Side-chain swaps in a minibinder against a DUF3299 protein

The target is a DUF3299 domain-containing protein from Cryomorphaceae bacterium.

Target sequence: MRKGLTIALLCLGFCGIAQERLQWSGLEQIDFTEVYDKGTASWLQVPQWTLEQKANWDGKQWQITGYAIVLDPVDHVYAISAFPFSSCFFCGAAGPESVMELEFKRPVNLITDQVITVIGTLDLNTSPEQLPITLVGAEIK

Starting binder: RKRYSAAKQIMVKLIKRKSEESLFYAIENFLKAANPEQAKKNPELAKLWEKAEKIYEELKKKKKKR

A model of the two together, with the target as the first chain:
């Protein structure tokens, strides 16, 4: 009885503070198919989500650290990347899983390659015109 | 699982911006920040880069005519 009560109190205290952290390496397990985009003459990657990936990620809150990318400075559209945009992003190692779109719940001003930690809800996309993942309701930590 | 896929996905998003103002400044910002030497090693990325530059120059002409 005493052991169970003590463990429960400690778990409640820590669970209320901790946020699950998403690792970029864990996203490498995502499988992709290719779709041809005639308008850009490019083969785009479309994620093929498993039931387990949906259960673990879709609609779940996660935090991740990476490099900010300014996609649209007029509409304040941002992404977060595993790789610095100014150096390694174009070096051929950046798979389709290495960048996410951000939808902030409050206005932010970021610069490209600023290191940020973001907490948000994962939205798993299936359109070739979207990045594979969007962090919705995003907030800078 | 293809190389350069993140860069390709980003560039496709850039050139498909809906408003001319967003398209102009998003591409301008991209061209200032990106490394063209590395990007042009991939034929598809090189074509996307050329397309982005063409769109940017066309939009510059429109701004000057106003």
């Amino acid at each position: 009885m005493r052991k169970g009560l003590t463990i429960a109190l400690l778990c409640l205290g820590f669970c209320g503070i901790a946020q699950e952290r998403l690792q970029w390496s864990g996203l490498e397990q995502i499988d992709f198919t290719e779709v041809y985009d005639k308008g850009t003459a490019s083969w785009l990657q479309v994620p093929q989500w498993t039931l387990e990936q949906k259960a673990n990620w879709d609609g779940k809150q996660w935090q991740i650290t990476g490099y900010a990318i300014v996609l649209d400075p007029v509409d304040h559209v941002y992404a977060i990347s595993a790789f610095p945009f100014s150096s390694c992003f174009f070096c051929g190692a950046a798979g389709p899983e290495s960048v996410m779109e951000l939808e902030f719940k409050r206005p932010v001003n970021l610069i490209t390659d600023q290191v940020i930690t973001v907490i948000g809800t994962l939205d798993l996309n299936t359109s070739p015109e979207q990045l594979p993942i969007t962090l919705v309701g995003a907030e800078i930590k | 699982r293809k190389r350069y896929s993140a860069a390709k996905q980003i560039m496709v998003k850039l050139i498909k911006r809906k408003s001319e103002e967003s398209l102009f400044y998003a591409i301008e910002n991209f061209l200032k920040a990106a490394n063209p030497e590395q990007a042009k090693k991939n034929p598809e990325l090189a074509k996307l880069w050329e397309k982005a530059e063409k769109i940017y120059e066309e939009l510059k002409k429109k701004k000057k005519k106003r």

Every structure and binding effect described here is computed, not measured.

Before the binder swaps L14F and K16R go on the order sheet, do they hurt binding? Yes, predicted binding suffers, and the starting design remains the incumbent, the best so far. In the binder's first helix, F14 rests on target L71 as leucine did, and R16 keeps the salt bridges to target D37 and E129. Nearby, binder I15 loses target T40, and binder R17 loses its bridge to target D75. The bulkier side chains may fit less comfortably, but neither can be singled out.

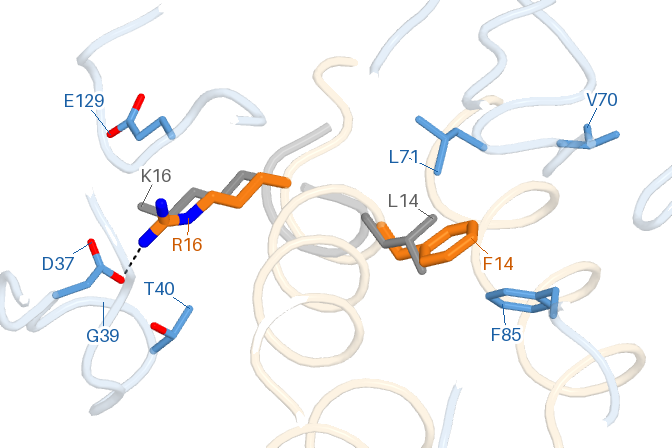
K16R and L14F near target D37, L71 and E129, with old side chains in gray, new ones in orange and target residues in blue. Throughout, dashed lines are the polar contacts of just the one model drawn; only those that persist from model to model count as bonds in the text.

What's the verdict on V12I with A26V? Unfavorable, with weaker predicted binding. Binder I12 covers the same target residues as valine, T40 and L44. In the second helix, V26 reaches beyond target D72 to L71 and P73, while binder S22 loses its hydrogen bond to target D75. A branched side chain may crowd a spot that suits alanine, so touching more of the target need not help.

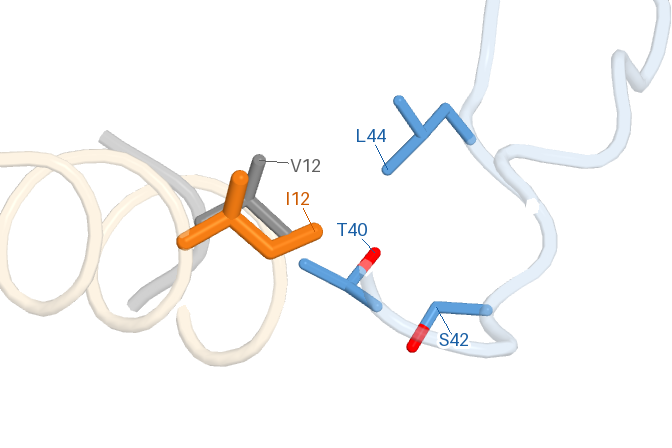
V12I beside target T40, S42 and L44.

What's the likely effect of Y4L, S22H and K51T? Likely a loss in binding. Binder L4 keeps target F90 and G92 but loses C91, and T51 gives up a faint contact with target G39. The small hydroxyl of binder S22 hydrogen-bonds to both target D72 and D75, whereas histidine lies against them and V74 but bonds only to D75. Disturbing that polar fit is a plausible cause, though the variant does not isolate it.

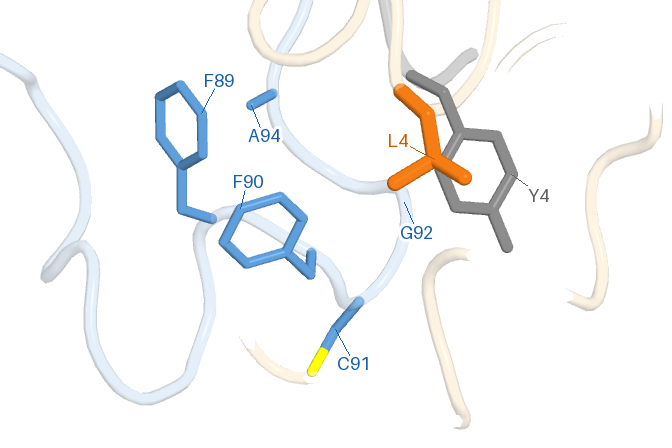
Y4L beside target F90, C91 and G92.

Could K13N and Q38L boost the binder's affinity for the target? No, predicted binding stays about level. The shorter N13 gives up lysine's salt bridge to target E101 and its contact with L131, and L38 only grazes target F90, where glutamine rested. New contacts, including binder A6 against target V99, may compensate, or the salt bridge may simply be worth little.

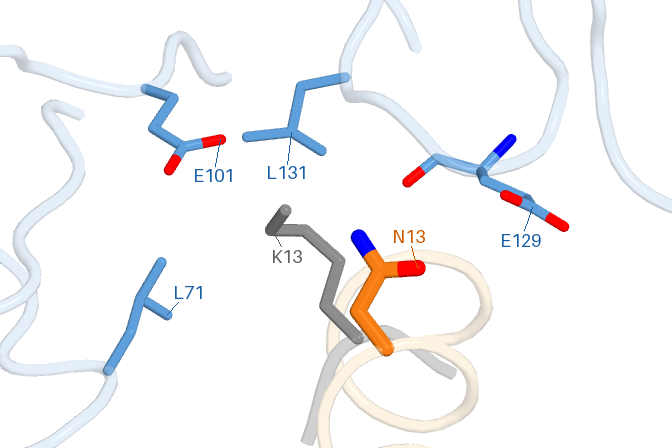
K13N with target L71, E101, E129 and L131.

How does a variant with R1P and Y4G compare with the incumbent? It is predicted to roughly match it. Binder R1 only brushes target Q45, so proline has little to lose. More surprisingly, glycine removes the ring that lay across target F90, C91 and G92 at no evident cost. The tyrosine in this opening loop appears dispensable, which points to S22H as the likelier liability in the earlier variant with Y4L.

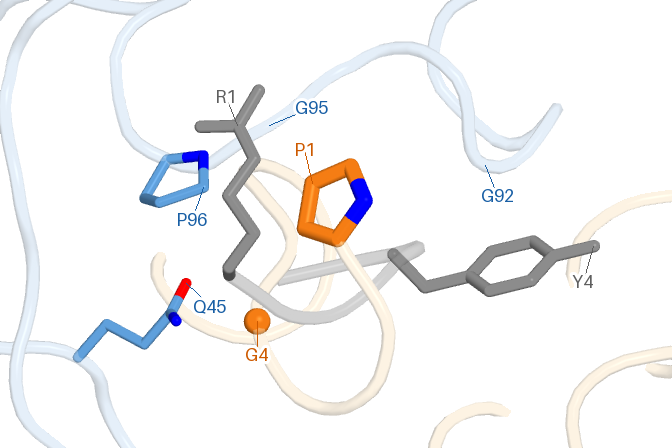
Y4G and R1P near target Q45, G92 and P96, with the old binder overlaid on the new pose.

Before L14K, A26G and L48A are ordered, do they hurt binding? Yes, predicted binding suffers badly. The variant has no reliable bound structure, so only the old contacts offer clues. Binder L14 sits on target L71, a poor neighbor for a charge. Binder A26 touches target D72, and glycine both removes that methyl group and tends to loosen a helix. L48A shortens a side chain that reached target T40. Any of these could contribute.

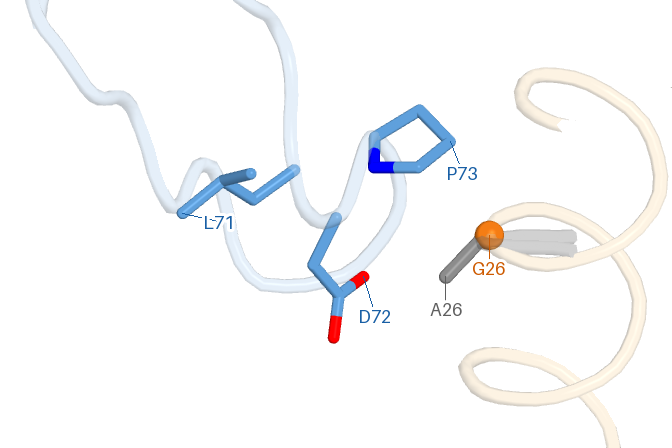
A26G near target L71, D72 and P73, with the variant overlaid on the earlier design's pose.

What's the verdict on A6T, L14I and R17V? Neutral, with predicted binding about unchanged. Binder T6 stays on target F89 and A94, reaches V99, and hydrogen-bonds to target S98 and the backbone of A94 and G95. Meanwhile I14 scarcely meets target L71, and V17 abandons arginine's salt bridges to target D72 and D75. Gains and losses may cancel, and the incumbent stays.

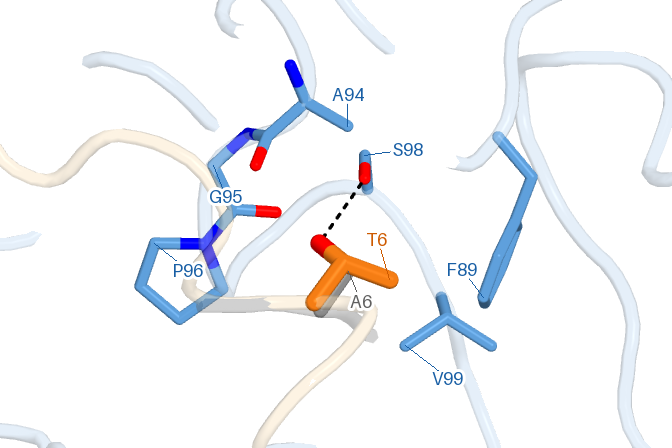
A6T among target F89, A94, G95, S98 and V99.

What's the likely effect of K2A with K51R? Likely no real change. Both binder lysines are marginal to the interface. A2 settles against target Q45 and P96, and R51 hydrogen-bonds to the backbone of target G39. These added contacts bring no clear predicted benefit, and neither swap is kept.

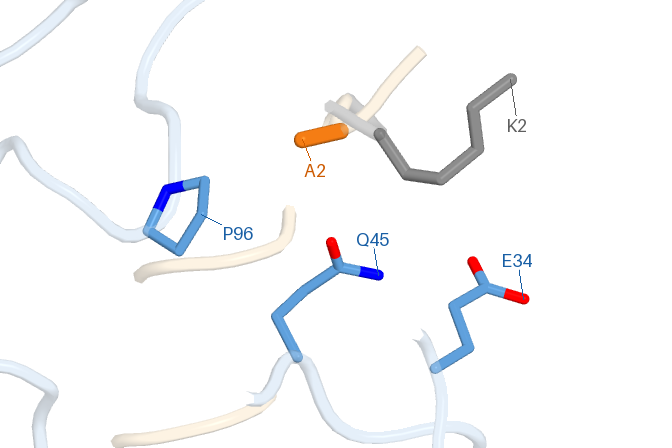
K2A beside target E34, Q45 and P96.

Could K2L, I10A and N29D strengthen binding? No, they are predicted to reduce it sharply, and the variant cannot be placed on the target with confidence. In the incumbent, binder I10 nestles among target L71, F89 and L131, a hydrophobic patch that alanine would fill poorly. That makes I10A the natural suspect, since binder K2 hardly touches the target. However, N29D also removes an amide that hydrogen-bonds to the backbone of target V70, and this variant cannot separate the effects.

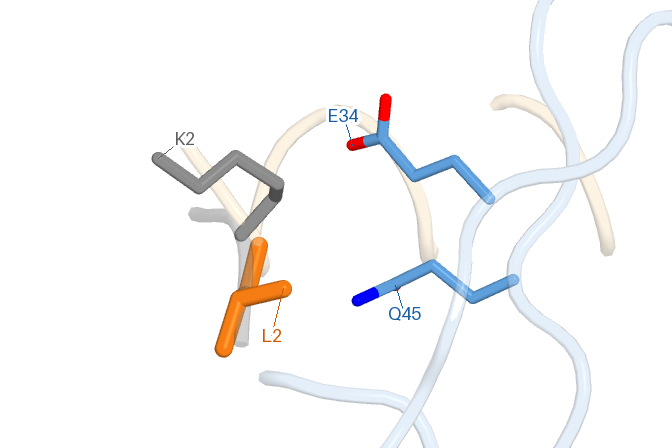
K2L near target E34 and Q45.

How do S5A and A39V fare against the incumbent? They are predicted to outperform it, and this variant becomes the incumbent. The partners are unchanged: binder A5 lies on target P96, and V39, in the third helix, on target F90. Binder A6 also gains target V99, although some contacts elsewhere lapse. Alanine may suit the nonpolar proline ring better than serine does, and valine offers the phenyl ring more hydrophobic surface, but the credit belongs to the pair.

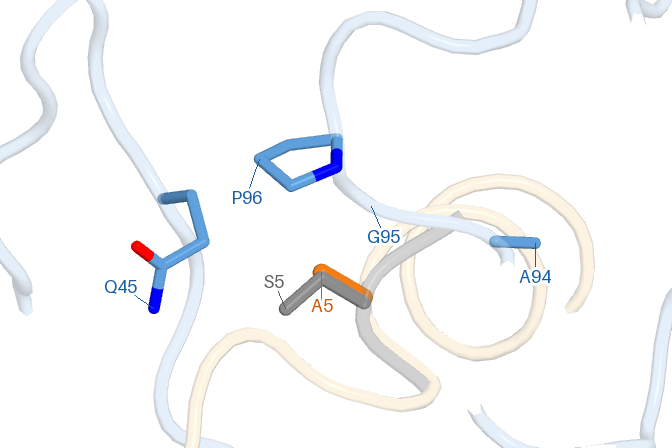
S5A beside target Q45, A94, G95 and P96.

Before S22Q and L45M go on the order sheet, do they hurt binding? Yes, modelled binding falls far below the new incumbent's. Binder M45, like leucine, only skims target F90. Q22 keeps a hydrogen bond to target D75 but loses the one to D72, while binder R17 loses its bridge to D75 and binder E21 leaves target V74. Glutamine is probably too long to take serine's place between the aspartates.

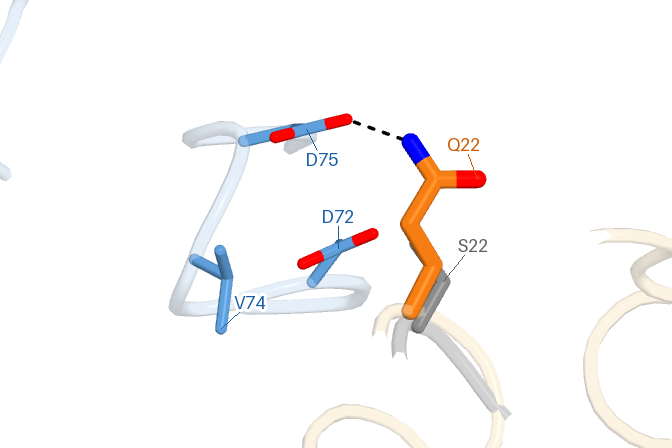
S22Q with target D72, V74 and D75.

What's the verdict on A5P with S22N? Strongly unfavorable, with much weaker predicted binding. Binder N22 also bonds to target D75 and misses D72. P5 meets target F90 and C91 instead of P96, and the binder's opening loop rearranges, with Y4 leaving those residues and R3 turning toward the backbone of target E28 and I30. Proline's constrained backbone, the loss of serine, or both may be responsible.

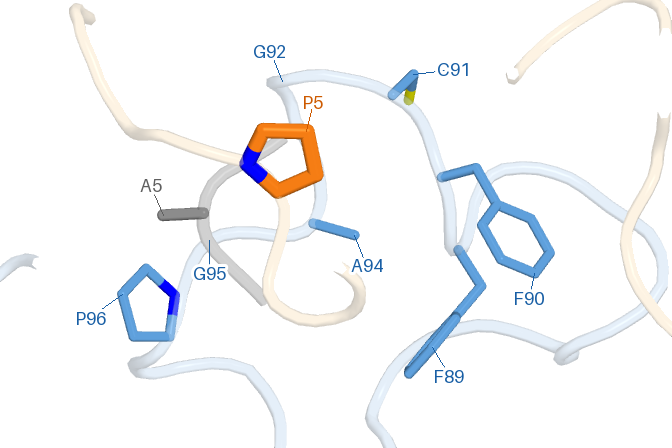
A5P near target F90, C91 and P96.

What's the likely effect of K2R, Q9H and L14I? Likely a gain in binding, and all three pass into a new incumbent. Binder K2 rested on target F32; arginine keeps that contact and adds target P96, a salt bridge to E97 and a hydrogen bond to the I30 backbone. H9 preserves glutamine's bond to the backbone of target Q45 while laying its ring against L44 and L131. I14 sits on target L71, which leucine only grazed in the previous incumbent.

Combining polar bonds with packing plausibly explains the predicted gain, though no swap is isolated. It comes even as binder K16 and R17 lose their bridges to target E129 and D75, respectively.

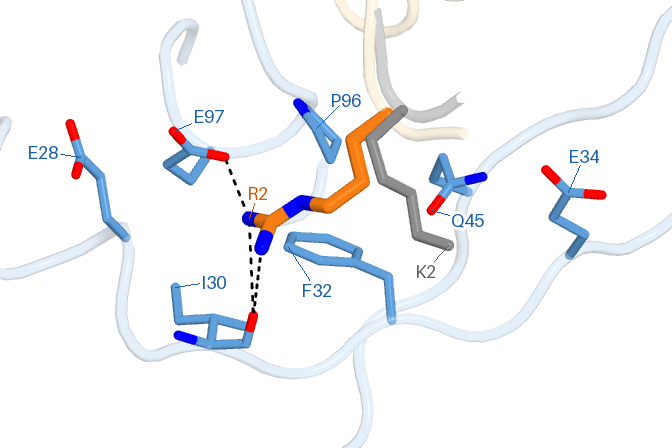
K2R among target I30, F32, P96 and E97.

Could Y4N, H9L and S22H boost affinity? No, they likely reduce it. Binder N4 trades ring packing for hydrogen bonds to the backbone of target F90 and G92. L9 touches target L44, P96 and P132, but its side chain cannot bond to the Q45 backbone. H22 again lacks the bond to target D72. Every replacement of binder S22 has lost that bond and accompanied a setback, which is suggestive even though none came alone.

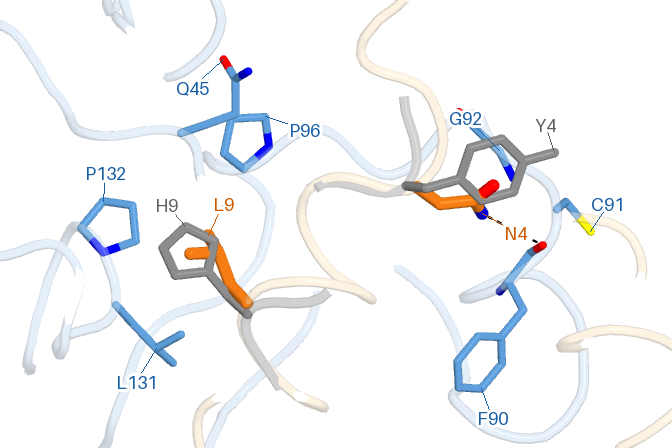
H9L and Y4N near target Q45, F90, G92, P96 and P132.

How does a variant with R17K, F30E and A33G compare with the incumbent? It is predicted to underperform it. Binder K17 retains the salt bridge to target D72, so suspicion falls on the second helix. There binder F30 lies against target F85 and F90, with binder A33 also on F85. E30 keeps only F85, and G33 hardly reaches either ring. A carboxylate and a glycine probably make poor cover for this aromatic surface.

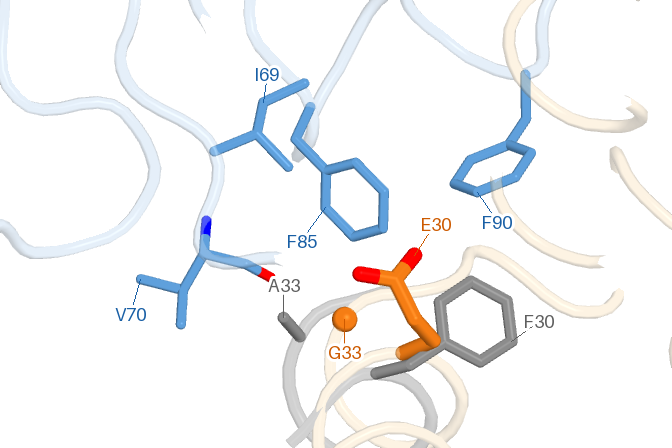
F30E and A33G with target I69, V70, F85 and F90.

Before V12T, N29D and A33N are ordered, do they hurt binding? No, the predicted effect is essentially neutral. Binder T12 holds target T40 but loses L44. D29 exchanges the bond to the backbone of target V70 for one to T112, and N33 keeps target F85 while also reaching T112. Tolerance of N29D here strengthens the case against I10A in the earlier variant that carried both.

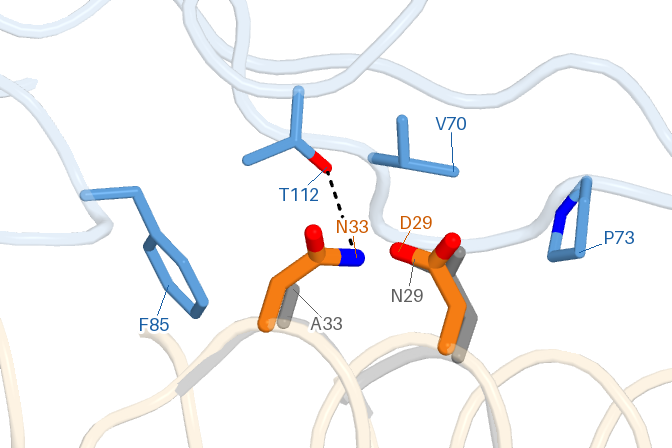
A33N and N29D near target V70, P73, F85 and T112.

What's the verdict on R3E, K13L and N29D? Neutral, with computed binding much the same. Binder E3 loses arginine's bond to the backbone of target G92, L13 keeps target L131 but gives up L71 and the E101 salt bridge, and D29 only brushes target V70 and P73. Binder H9 switches its backbone partner from target Q45 to P128 and Q130. As with K13N, the bridge to E101 looks optional.

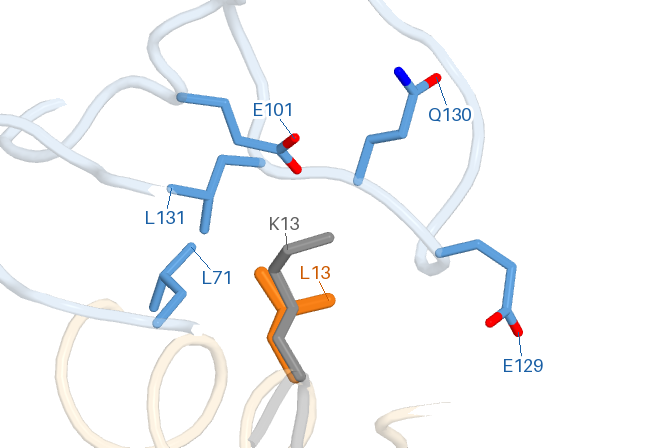
K13L beside target L71, E101 and L131.

What's the likely effect of R3M with I15K? Likely a large loss in binding. Binder M3 all but leaves target G92, but so did E3 without evident harm, which directs attention to I15K. Isoleucine lay against target T40, whereas lysine bonds to the backbone of target G39. Along the same helix, binder K8 loses its bond to the backbone of target W43, and binder A6 and I10 both leave target V99. The new charge may unsettle how the whole helix sits.

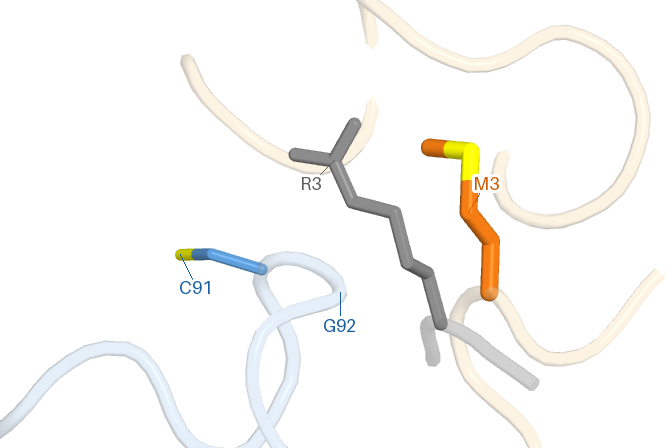
R3M beside target C91 and G92.

Could N29D and A33N on their own boost affinity? No, predicted binding stays about level. Binder D29 loses asparagine's bond to the backbone of target V70 and only grazes V70 and T112. N33 stays on target F85, as alanine did, and adds T112. Both positions seem to accept these polar residues without profiting from them, and the incumbent stands.

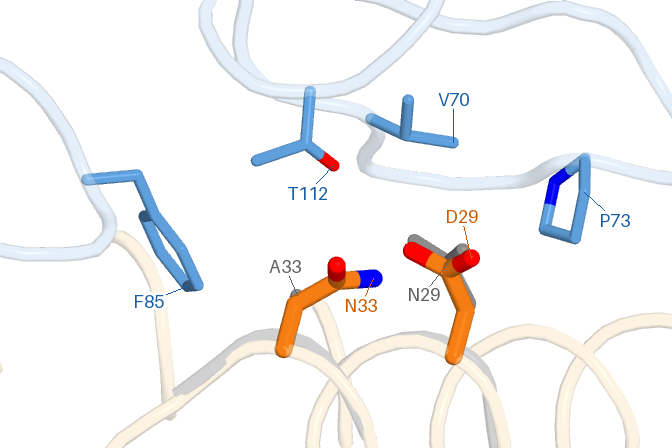
A33N and N29D with target V70, P73, F85 and T112.

The best design overall carries S5A and A39V together with K2R, Q9H and L14I. It is predicted to bind far better than the starting design, and its interface is modelled with confidence.

Final binder: RRRYAAAKHIMVKIIKRKSEESLFYAIENFLKAANPEQVKKNPELAKLWEKAEKIYEELKKKKKKR

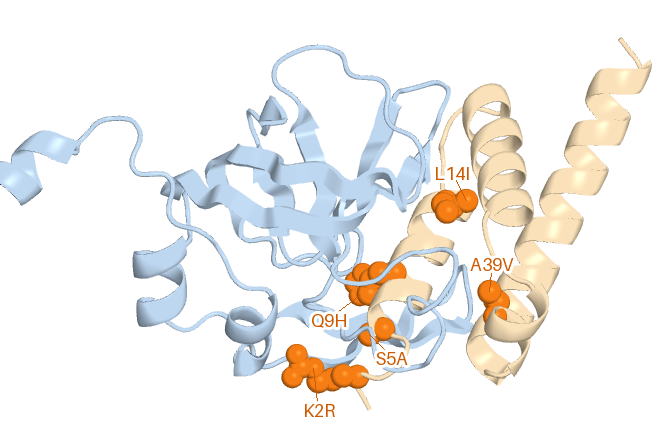
The whole final complex, with the target in pale blue, the binder in pale orange and side chains that differ from the start as orange spheres.

Against this target, the predictions favor a closely fitted nonpolar center. On the binder's first helix, small A5, A6 and A7 lie along the target loop bearing F89, F90 and P96, while the larger I10 meets target L71, F89, V99 and L131. Binder I14 and I15 supply aliphatic cover for target L71 and T40, and binder F30, A33 and V39 cover the target's F85 and F90 rings. Around that center, the predictions favor serine at binder position 22, bonding to both target D72 and D75, and side chains at binder positions 2 and 9 that both pack and hydrogen-bond, as arginine and histidine do.

Binder positions 4, 13, 17 and 29 appear more forgiving, and an extra contact or salt bridge is no guarantee of better predicted binding. Because the swaps come in groups, each single-position lesson is an inference. With that caution, the predictions favor a binder that avoids enlarging S22, shrinking I10, putting proline at position 5, changing A26 to valine or glycine, or placing a charge at position 14, 15 or 30.